# Tuning a minibinder against a phage P2 protein

The target is the uncharacterized 12.9 kDa protein in the GpA 3' region of Escherichia phage P2.

Target sequence: MMAKIHEVKLHAKYFDLVLEGKKRAEFRKKDRNYERGDTLILHEWVQGVFTGRKVEARITDVTDLSDWLEDYVLLHRILGEILPLTVKLAVSSTFFINLRRRTVAIYLL

Starting binder: QSPLIAKLARELGDDTPDEFMLEVEAALDAPDEEEPDPEVRRRRREETAKKFQELWGAIKKRKAQ

In silico complex, binder last:
């Protein structure tokens, strides 16, 4: 059976925490059949509006909370999309390096 | 001791911020798309929050050991 793609809402107040690696899990309702290996797309959302930001993650573990919360699972996931982090690193580090090397023909450094 | 509580104590509650409470707050702030009635949604949210508080109590007790 092919891995599924789950598109879910993430309240805007938590979105940067996900990107920074400070929010690493998801308590989610069992309104979907979440399975290890599935893709999770977290869409930033607030007060009924999608902001346009989203982040892709891969579900690495699904923990049933049925003994305590029958309607919930705990999802562990890792961010599968590197583009935001790679672009940030490229802009902060490589951009400055490329700016300096744009004039490398002038002098050796 | 519940195997679930032991697992959660290991996997949640690393350093700051308090990862468990962060995840609880995020779960309670998520929309309840399955229930159209606002009063039922509010009641479910309150009931869910109570259950998370009980779960957190069990995890804290395990961590104190």
């Amino acid at each position: 059976m092919m891995a599924k793609i789950h598109e879910v809402k993430l309240h805007a107040k938590y979105f940067d925490l996900v990107l920074e690696g400070k929010k690493r899990a998801e308590f989610r309702k069992k309104d979907r059949n979440y399975e290890r290996g599935d893709t999770l797309i977290l869409h930033e959302w607030v007060q009924g509006v999608f902001t346009g930001r989203k982040v892709e993650a891969r579900i690495t573990d699904v923990t049933d909370l049925s003994d305590w919360l029958e309607d919930y699972v705990l999802l562990h996931r890792i961010l599968g999309e590197i583009l935001p982090l790679t672009v940030k690193l490229a802009v902060s580090s490589t951009f400055f390096i490329n700016l300096r090397r744009r004039t490398v023909a002038i002098y050796l450094l | 001791q519940s195997p679930l509580i032991a697992k959660l104590a290991r996997e949640l509650g690393d350093d700051t911020p308090d990862e468990f409470m962060l995840e609880v707050e995020a779960a309670l702030d998520a929309p309840d798309e399955e229930e159209p009635d606002p009063e039922v949604r509010r009641r479910r949210r309150e009931e869910t929050a109570k259950k998370f508080q009980e779960l957190w109590g069990a995890i804290k007790k395990r961590k104190a050991q």

Every structure and binding effect described here is a computed prediction, and none has been measured.

## 1. What happens with K7->S, L22->Y, P31->K and F52->D?

Binder K7 forms a salt bridge with target D61 and a hydrogen bond with T63. Binder L22 rests on target Y14, L17 and K23, binder P31 on target K9 and W45, and binder F52 on target F27 and L69.

The mutant ranks far worse than the starting design, which remains the current lead. It has no reliable pose. Placing a charged aspartate against a hydrophobic patch is a plausible cause, though any of the swaps could contribute.

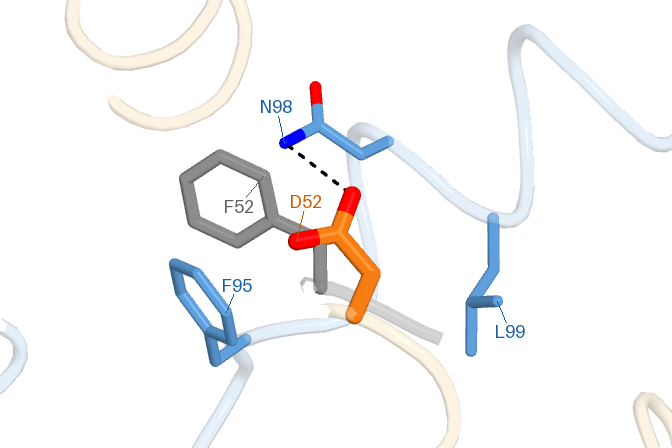
F52->D, with the old binder overlaid on the new pose, shows the old side chain in gray, the new one in orange and target F95, N98 and L99 in blue. Only one of the repeated predictions is pictured each time, with dashes for its possible hydrogen bonds; the description keeps to bonds found in a majority of the models.

## 2. How do E11->N, A27->N and D29->I fare?

Binder E11 touches target H76 and sits near the like-charged D61, while binder A27 lies against target F27. Binder D29 contacts the target's H11, pairs with its K13 and hydrogen bonds to its Y14.

Computed binding goes down, and the swaps are dropped. The mutant cannot be placed with confidence. Isoleucine cannot make aspartate's polar bonds, and asparagine may be too large or polar for the spot beside the aromatic ring.

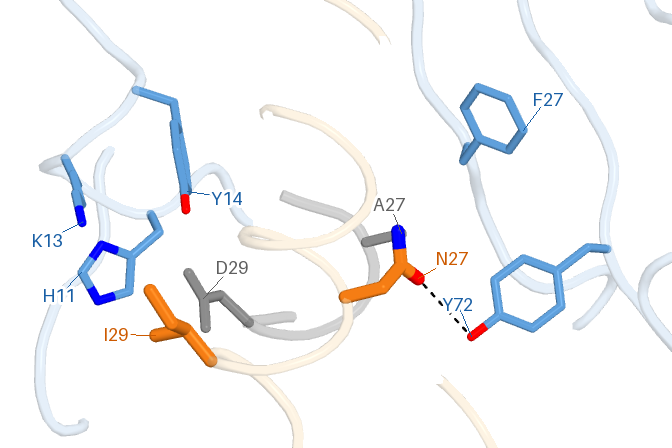
D29->I and A27->N are shown with target H11, K13, Y14, F27 and Y72.

## 3. What do F20->I, L22->I and A58->M change?

In the second helix, binder F20 meets target F27, and binder L22 covers target Y14, L17 and K23. In the third, binder A58 touches target W68.

This mutant scores below the current lead and is set aside, with no dependable pose to inspect. All three positions stay hydrophobic, so shape may be the problem: isoleucine branches close to the backbone and suits a helix less well than leucine does.

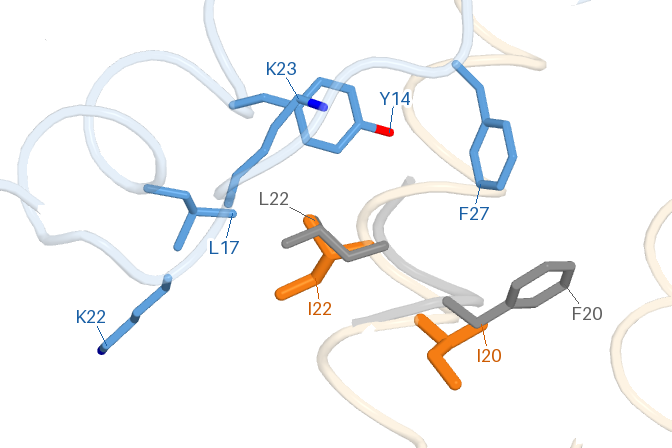
L22->I and F20->I appear with target Y14, L17, K22, K23 and F27.

## 4. Where do L22->N, A26->Q and L55->M take the design?

Binder L22 and A26 share target Y14, with the leucine also reaching target L17 and K23. Binder L55, in the third helix, leans on target W68.

The modelled interface deteriorates, so the current lead stands. Binder N22 touches target K13 and Y14, binder Q26 adds target L10 and a hydrogen bond to E26, and binder M55 spans target F27, W68 and L69. However, binder E19 and E23 lose their salt bridges to target R24 and K23, which may outweigh those gains.

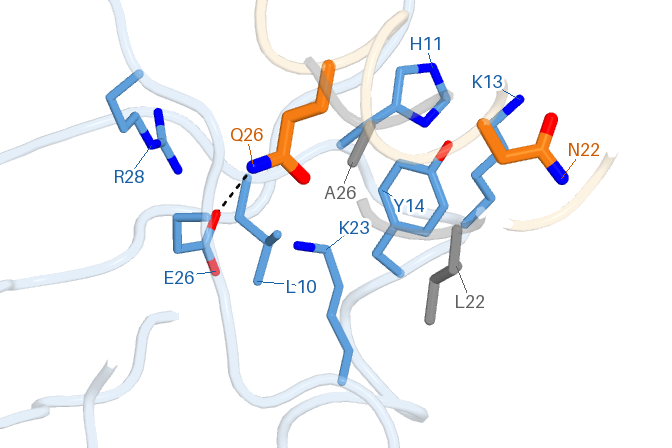
A26->Q and L22->N are drawn with target L10, K13, Y14, K23 and E26.

## 5. What comes of E23->M and A30->E?

Binder E23, in the second helix, lies against target K23, A25 and F27, forming a salt bridge with the lysine and a hydrogen bond with the alanine's backbone. Binder A30 has no consistent partner.

The pair is predicted to be beneficial, and the mutant becomes the current lead. Binder M23 keeps the same neighbours without the polar bonds, binder E30 pairs with target R28, and binder V24 now reaches target F27. Methionine may suit this partly nonpolar site by avoiding the cost of stripping water from a charge, but the new salt bridge could also explain the gain.

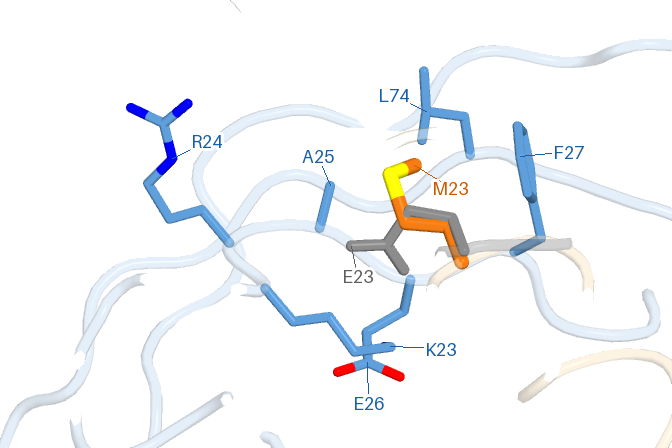
E23->M is shown among target K23, R24, A25, E26, F27 and L74.

## 6. How does the design respond to E19->R, E25->Y and F52->V?

Binder E19 touches target K22 and K23 and forms a salt bridge with R24. Binder E25 contacts target Y14, while binder F52 sits against target F27, L69 and Y72.

Computed binding drops sharply, and nothing is carried forward. No trustworthy pose emerges. Arginine probably meets repulsion from the target's three consecutive basic residues, and valine may leave a gap where the phenylalanine ring was.

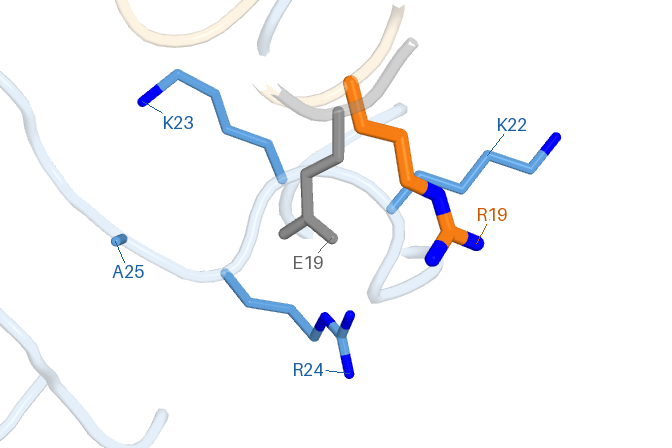
E19->R appears with target K22, K23, R24 and A25.

## 7. What is the effect of D15->Y, E25->N and A26->Q?

Binder D15, in the loop after the first helix, forms a salt bridge with target R24. Binder E25 and A26 both rest on target Y14.

The mutant ranks better and takes over as the current lead. Binder Q26 extends to target L10, binder N25 retains a backbone hydrogen bond to target Y14, and binder Y15 only grazes target R24 and A25. Glutamine's reach may help, although the same swap was part of mutant 4, which ranked worse.

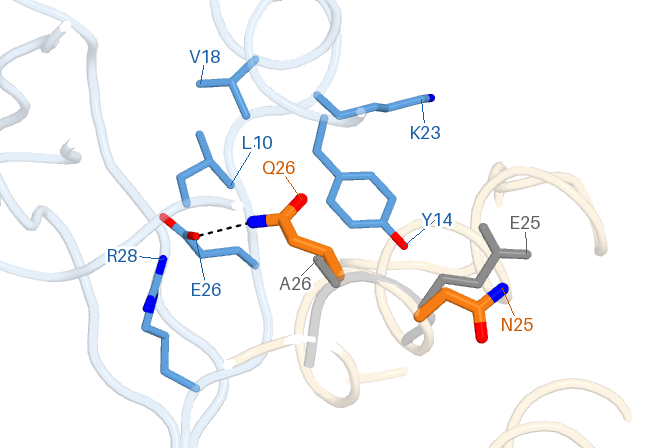
A26->Q and E25->N are drawn with target L10, Y14, K23 and E26.

## 8. What follows from P31->L, K50->R, K51->L and E54->G?

Binder P31 touches target K9 and W45, and binder K51 touches target L69. Binder E54 just brushes target W68, while binder K50 has no lasting contact.

The modelled interface improves slightly, and all four swaps are kept. Binder L51 stays on target L69 and adds a backbone hydrogen bond to W68, while the other three positions make little or no contact. Leucine may fit that hydrophobic surface better, with the lost salt bridge between binder E33 and target K9 perhaps limiting the gain.

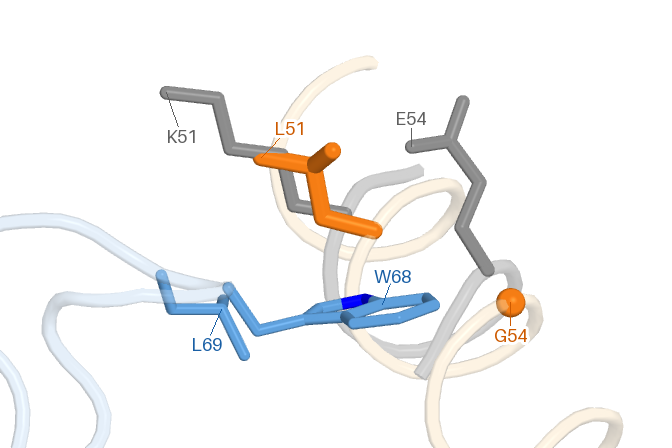
K51->L and E54->G are shown with target W68 and L69.

## 9. How do Y15->I, E19->Q, L22->A and D29->E play out?

Binder Y15 now hydrogen bonds to target H76, and binder L22 rests on target L17. Binder E19 and D29 form salt bridges with target R24 and K13, respectively.

The mutant scores far below the current lead and is discarded. Its pose is too uncertain to interpret. Removing a charge, a hydrogen-bonding ring and most of a leucine at once probably costs too much, and the longer glutamate may not reproduce aspartate's geometry.

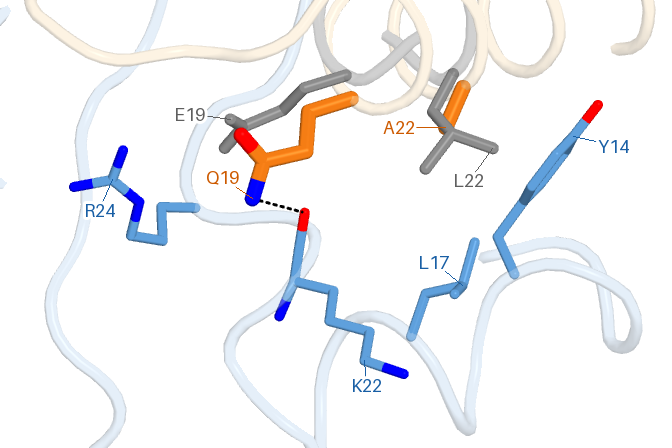
L22->A and E19->Q appear with target Y14, L17, K22 and R24.

## 10. What do E33->D, E47->R and L55->M do?

Binder E33, late in the second helix, touches target W45. Binder L55 lies on target W68 and L69, and binder E47 has no regular partner.

Computed binding goes up, making this the current lead. Binder D33 adds a salt bridge to target K9 and a hydrogen bond to H11, and binder M55 reaches target F27 as well. Binder R47 stays unengaged, and binder E30 loses its pairing with target R28. The shorter acid may be better placed and the flexible methionine may fill more space, but their effects cannot be separated.

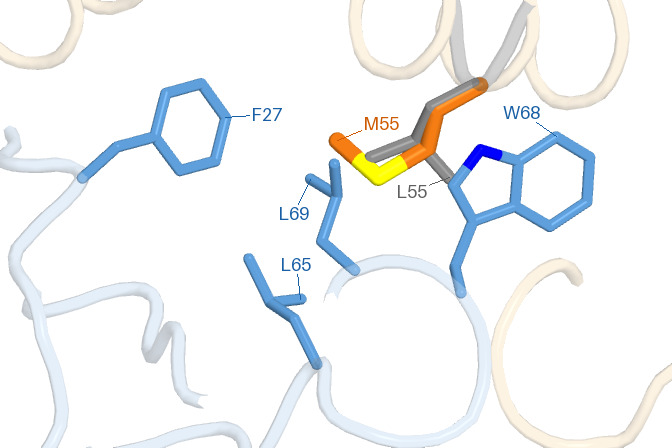
L55->M is shown with target F27, L65, W68 and L69, with the old binder overlaid on the new pose.

## 11. What happens on returning M23->E, D33->E and M55->L?

These swaps restore starting residues. Binder M23 and M55 both touch target F27, among other neighbours, while binder D33 engages target K9, H11 and W45.

The combination is predicted to be deleterious, so the current lead is unchanged. Binder E23 regains its salt bridge to target K23, but binder E33 holds only a hydrogen bond to target W45, and binder L55 touches only target W68. The restored salt bridge apparently does not make up for what is lost.

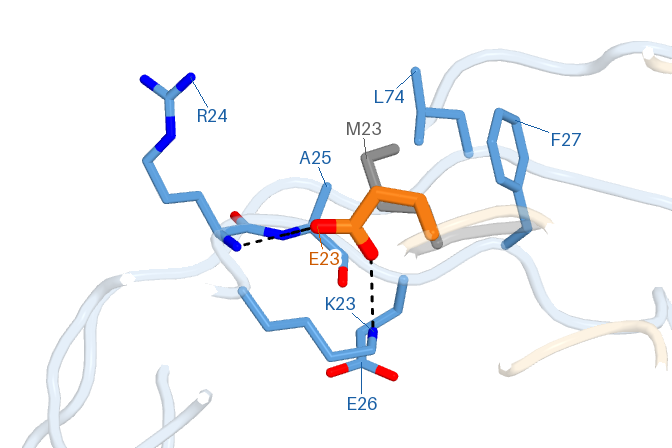
M23->E is drawn among target K23, R24, A25, E26, F27 and L74.

## 12. What does E11->L do on its own?

Binder E11, in the first helix, touches the target's H76 and hydrogen bonds to its T63, with the acidic target D61 close by.

The mutant ranks slightly better and becomes the current lead. Binder L11 gives up the hydrogen bond but stays against target H76, and binder T48 picks up target Y72. This small gain belongs to a single swap, and it probably reflects relief of the repulsion between two negative charges.

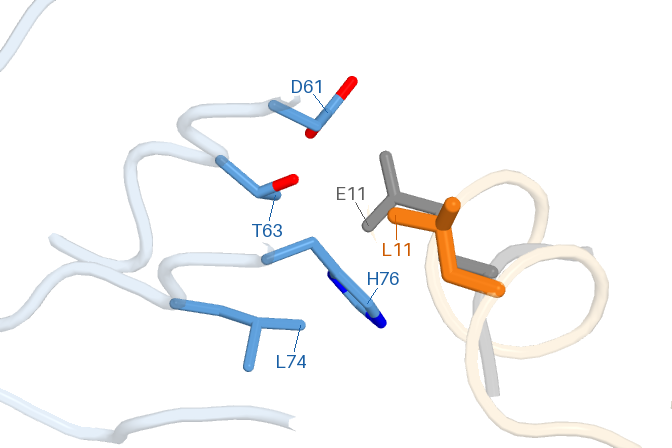
E11->L appears with target D61, T63, L74 and H76.

## 13. How do Q1->S, L22->N and A49->L compare with the current lead?

Binder L22 lies across target Y14, L17 and K23. Neither Q1 nor A49 of the binder has a persistent contact.

The swaps are predicted to be about neutral and are not adopted. Binder N22 keeps only target L17, and the other two positions remain unengaged. Leucine therefore seems dispensable in this setting, which cautions against blaming it alone for earlier results.

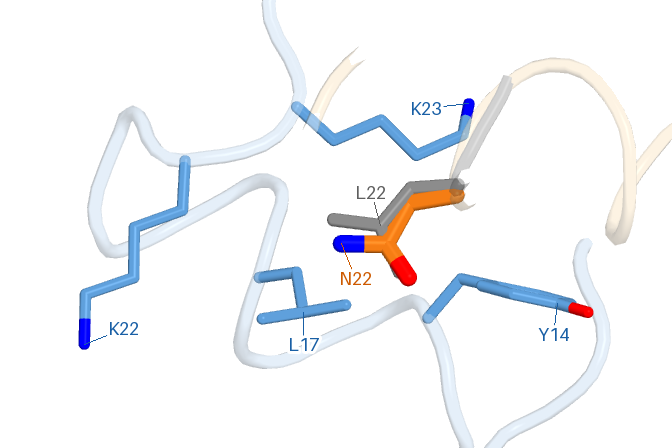
L22->N is shown with target Y14, L17, K22 and K23.

## 14. What results from M23->L, Q26->A and G54->E?

Binder M23 contacts target K23, A25 and F27. Binder Q26 rests on target L10 and Y14 and hydrogen bonds to target K23 and E26, while binder G54 scarcely reaches target W68.

Computed binding is essentially unchanged, and the current lead stays. Binder L23 keeps methionine's partners, suggesting that either hydrophobic side chain can serve. Binder A26 retains only target Y14, and binder E54 settles against target W68. Glutamine's extra bonds may be worth little, or the other swaps may offset their loss.

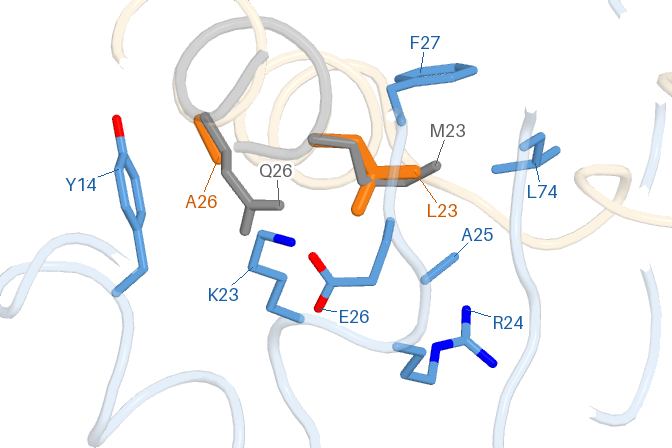
Q26->A and M23->L are drawn with target Y14, K23, A25, E26 and F27.

## 15. Where do K7->R, Y15->M, N25->E and Q26->A land?

Binder K7 bonds to target D61 and T63, and binder Y15 contacts target R24 and H76. Binder N25 and Q26 share target Y14, with the glutamine also bonding to target K23 and E26.

This mutant ranks worse and is left behind. Binder R7 loses the salt bridge and only skims target T63, binder M15 hardly meets target R24, and binder E25 and A26 hold on to target Y14. Since Q26->A was tolerated in mutant 14, the losses at binder positions 7 and 15 are likelier causes.

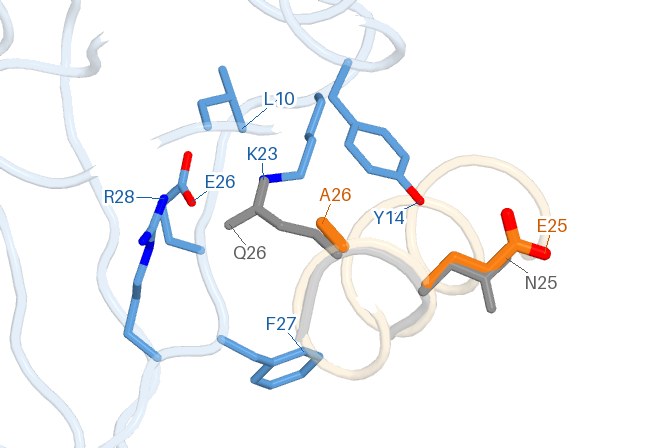
Q26->A and N25->E appear with target L10, Y14, K23 and E26.

## 16. What do L4->Y, T48->M and A58->F bring?

Each swap enlarges a side chain. Binder L4 touches target L65, binder T48 touches target Y72, and binder A58 touches target W68.

The modelled interface deteriorates greatly, and the swaps are rejected. Binder M48 and F58 keep their partners, but binder Y4 trades its hydrophobic contact for a hydrogen bond to the backbone of target D64. Binder I5 loses target W68 and binder K7 loses target T63, suggesting that the added bulk displaces the first helix.

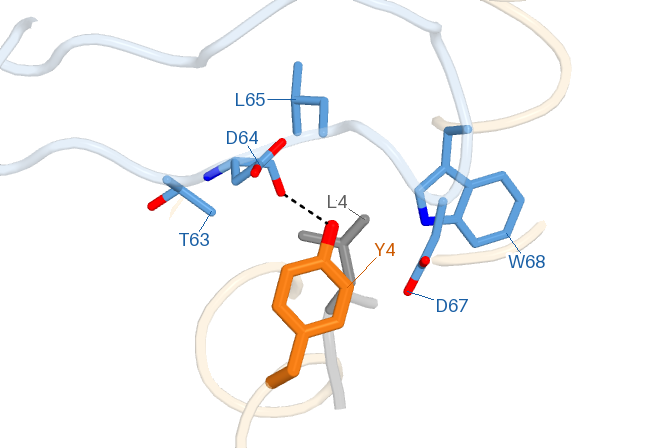
L4->Y is shown with target T63, D64, L65, D67 and W68.

## 17. How do L51->K, G54->E and M55->L affect the design?

In the third helix, binder L51 contacts target W68 and L69, and binder G54 lightly brushes the same tryptophan. Binder M55 spans target F27, W68 and L69.

The mutant scores about level with the current lead, which is retained. Binder K51 keeps target L69, binder L55 keeps only target W68, and binder E54 remains marginal. A new hydrogen bond from binder Q1 to target D67 may compensate, or methionine's wider reach may matter less than its contacts suggest.

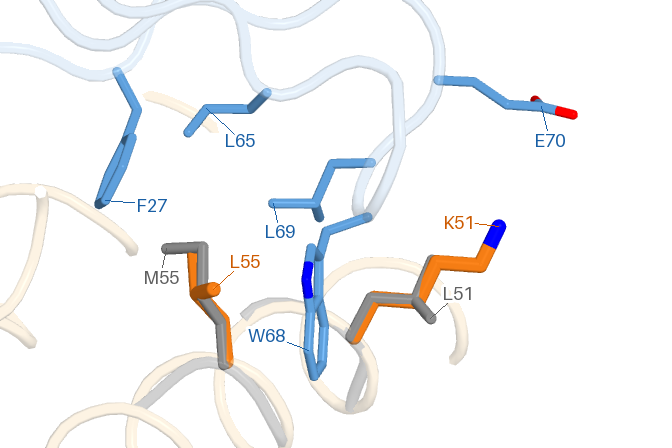
M55->L and L51->K are drawn with target F27, L65, W68, L69 and E70.

## The best design and what this target wants

The best design overall is mutant 12: QSPLIAKLARLLGDYTPDEFMLMVNQALDELDDEEPDPEVRRRRRERTARLFQGMWGAIKKRKAQ

It ranks far better than the start, and its predicted interface is confident. It carries E11->L, D15->Y, E23->M, E25->N, A26->Q, A30->E, P31->L, E33->D, E47->R, K50->R, K51->L, E54->G and L55->M, some of which may simply be passengers.

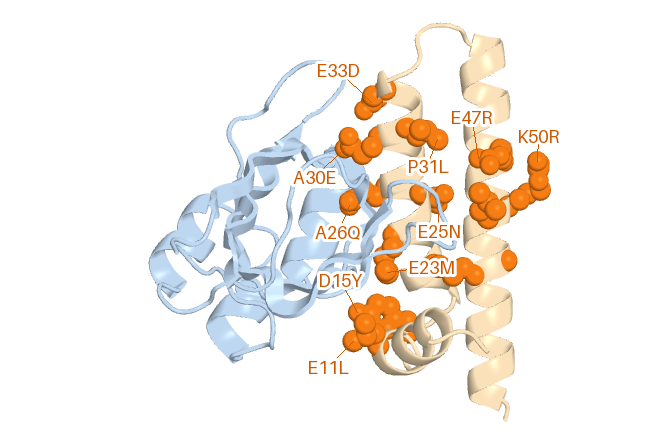
The whole final complex shows the target in pale blue and the binder in pale orange, with side chains that differ from the start as orange spheres.

The predictions favor a hydrophobic centre around target F27, extending to target W68 and L69. The binder supplies aromatic F20 and F52, compact V24 and A27, and methionine or leucine at positions 23 and 55. Along the first helix, binder L4, I5, L8, L11 and L12 cover target L65, W68, L74 and H76. Only the preference for leucine over glutamate at binder position 11 rests on an isolated swap.

Around that centre, the predictions favor complementary charges: binder K7 for target D61, binder E19 for target R24, binder D29 for target K13, and binder E30 and D33 for target K9. Binder L22 and Q26 cover target Y14, though both can be replaced in some settings.

The mutants that rank worse suggest avoiding a small or charged residue at binder position 52, loss of the acids at 19 and 29, and combined extra bulk at 4, 48 and 58. Even swaps that preserve charge deserve care, since arginine at binder position 7 and glutamate at 33 each lose a modelled salt bridge in mutants with lower computed binding.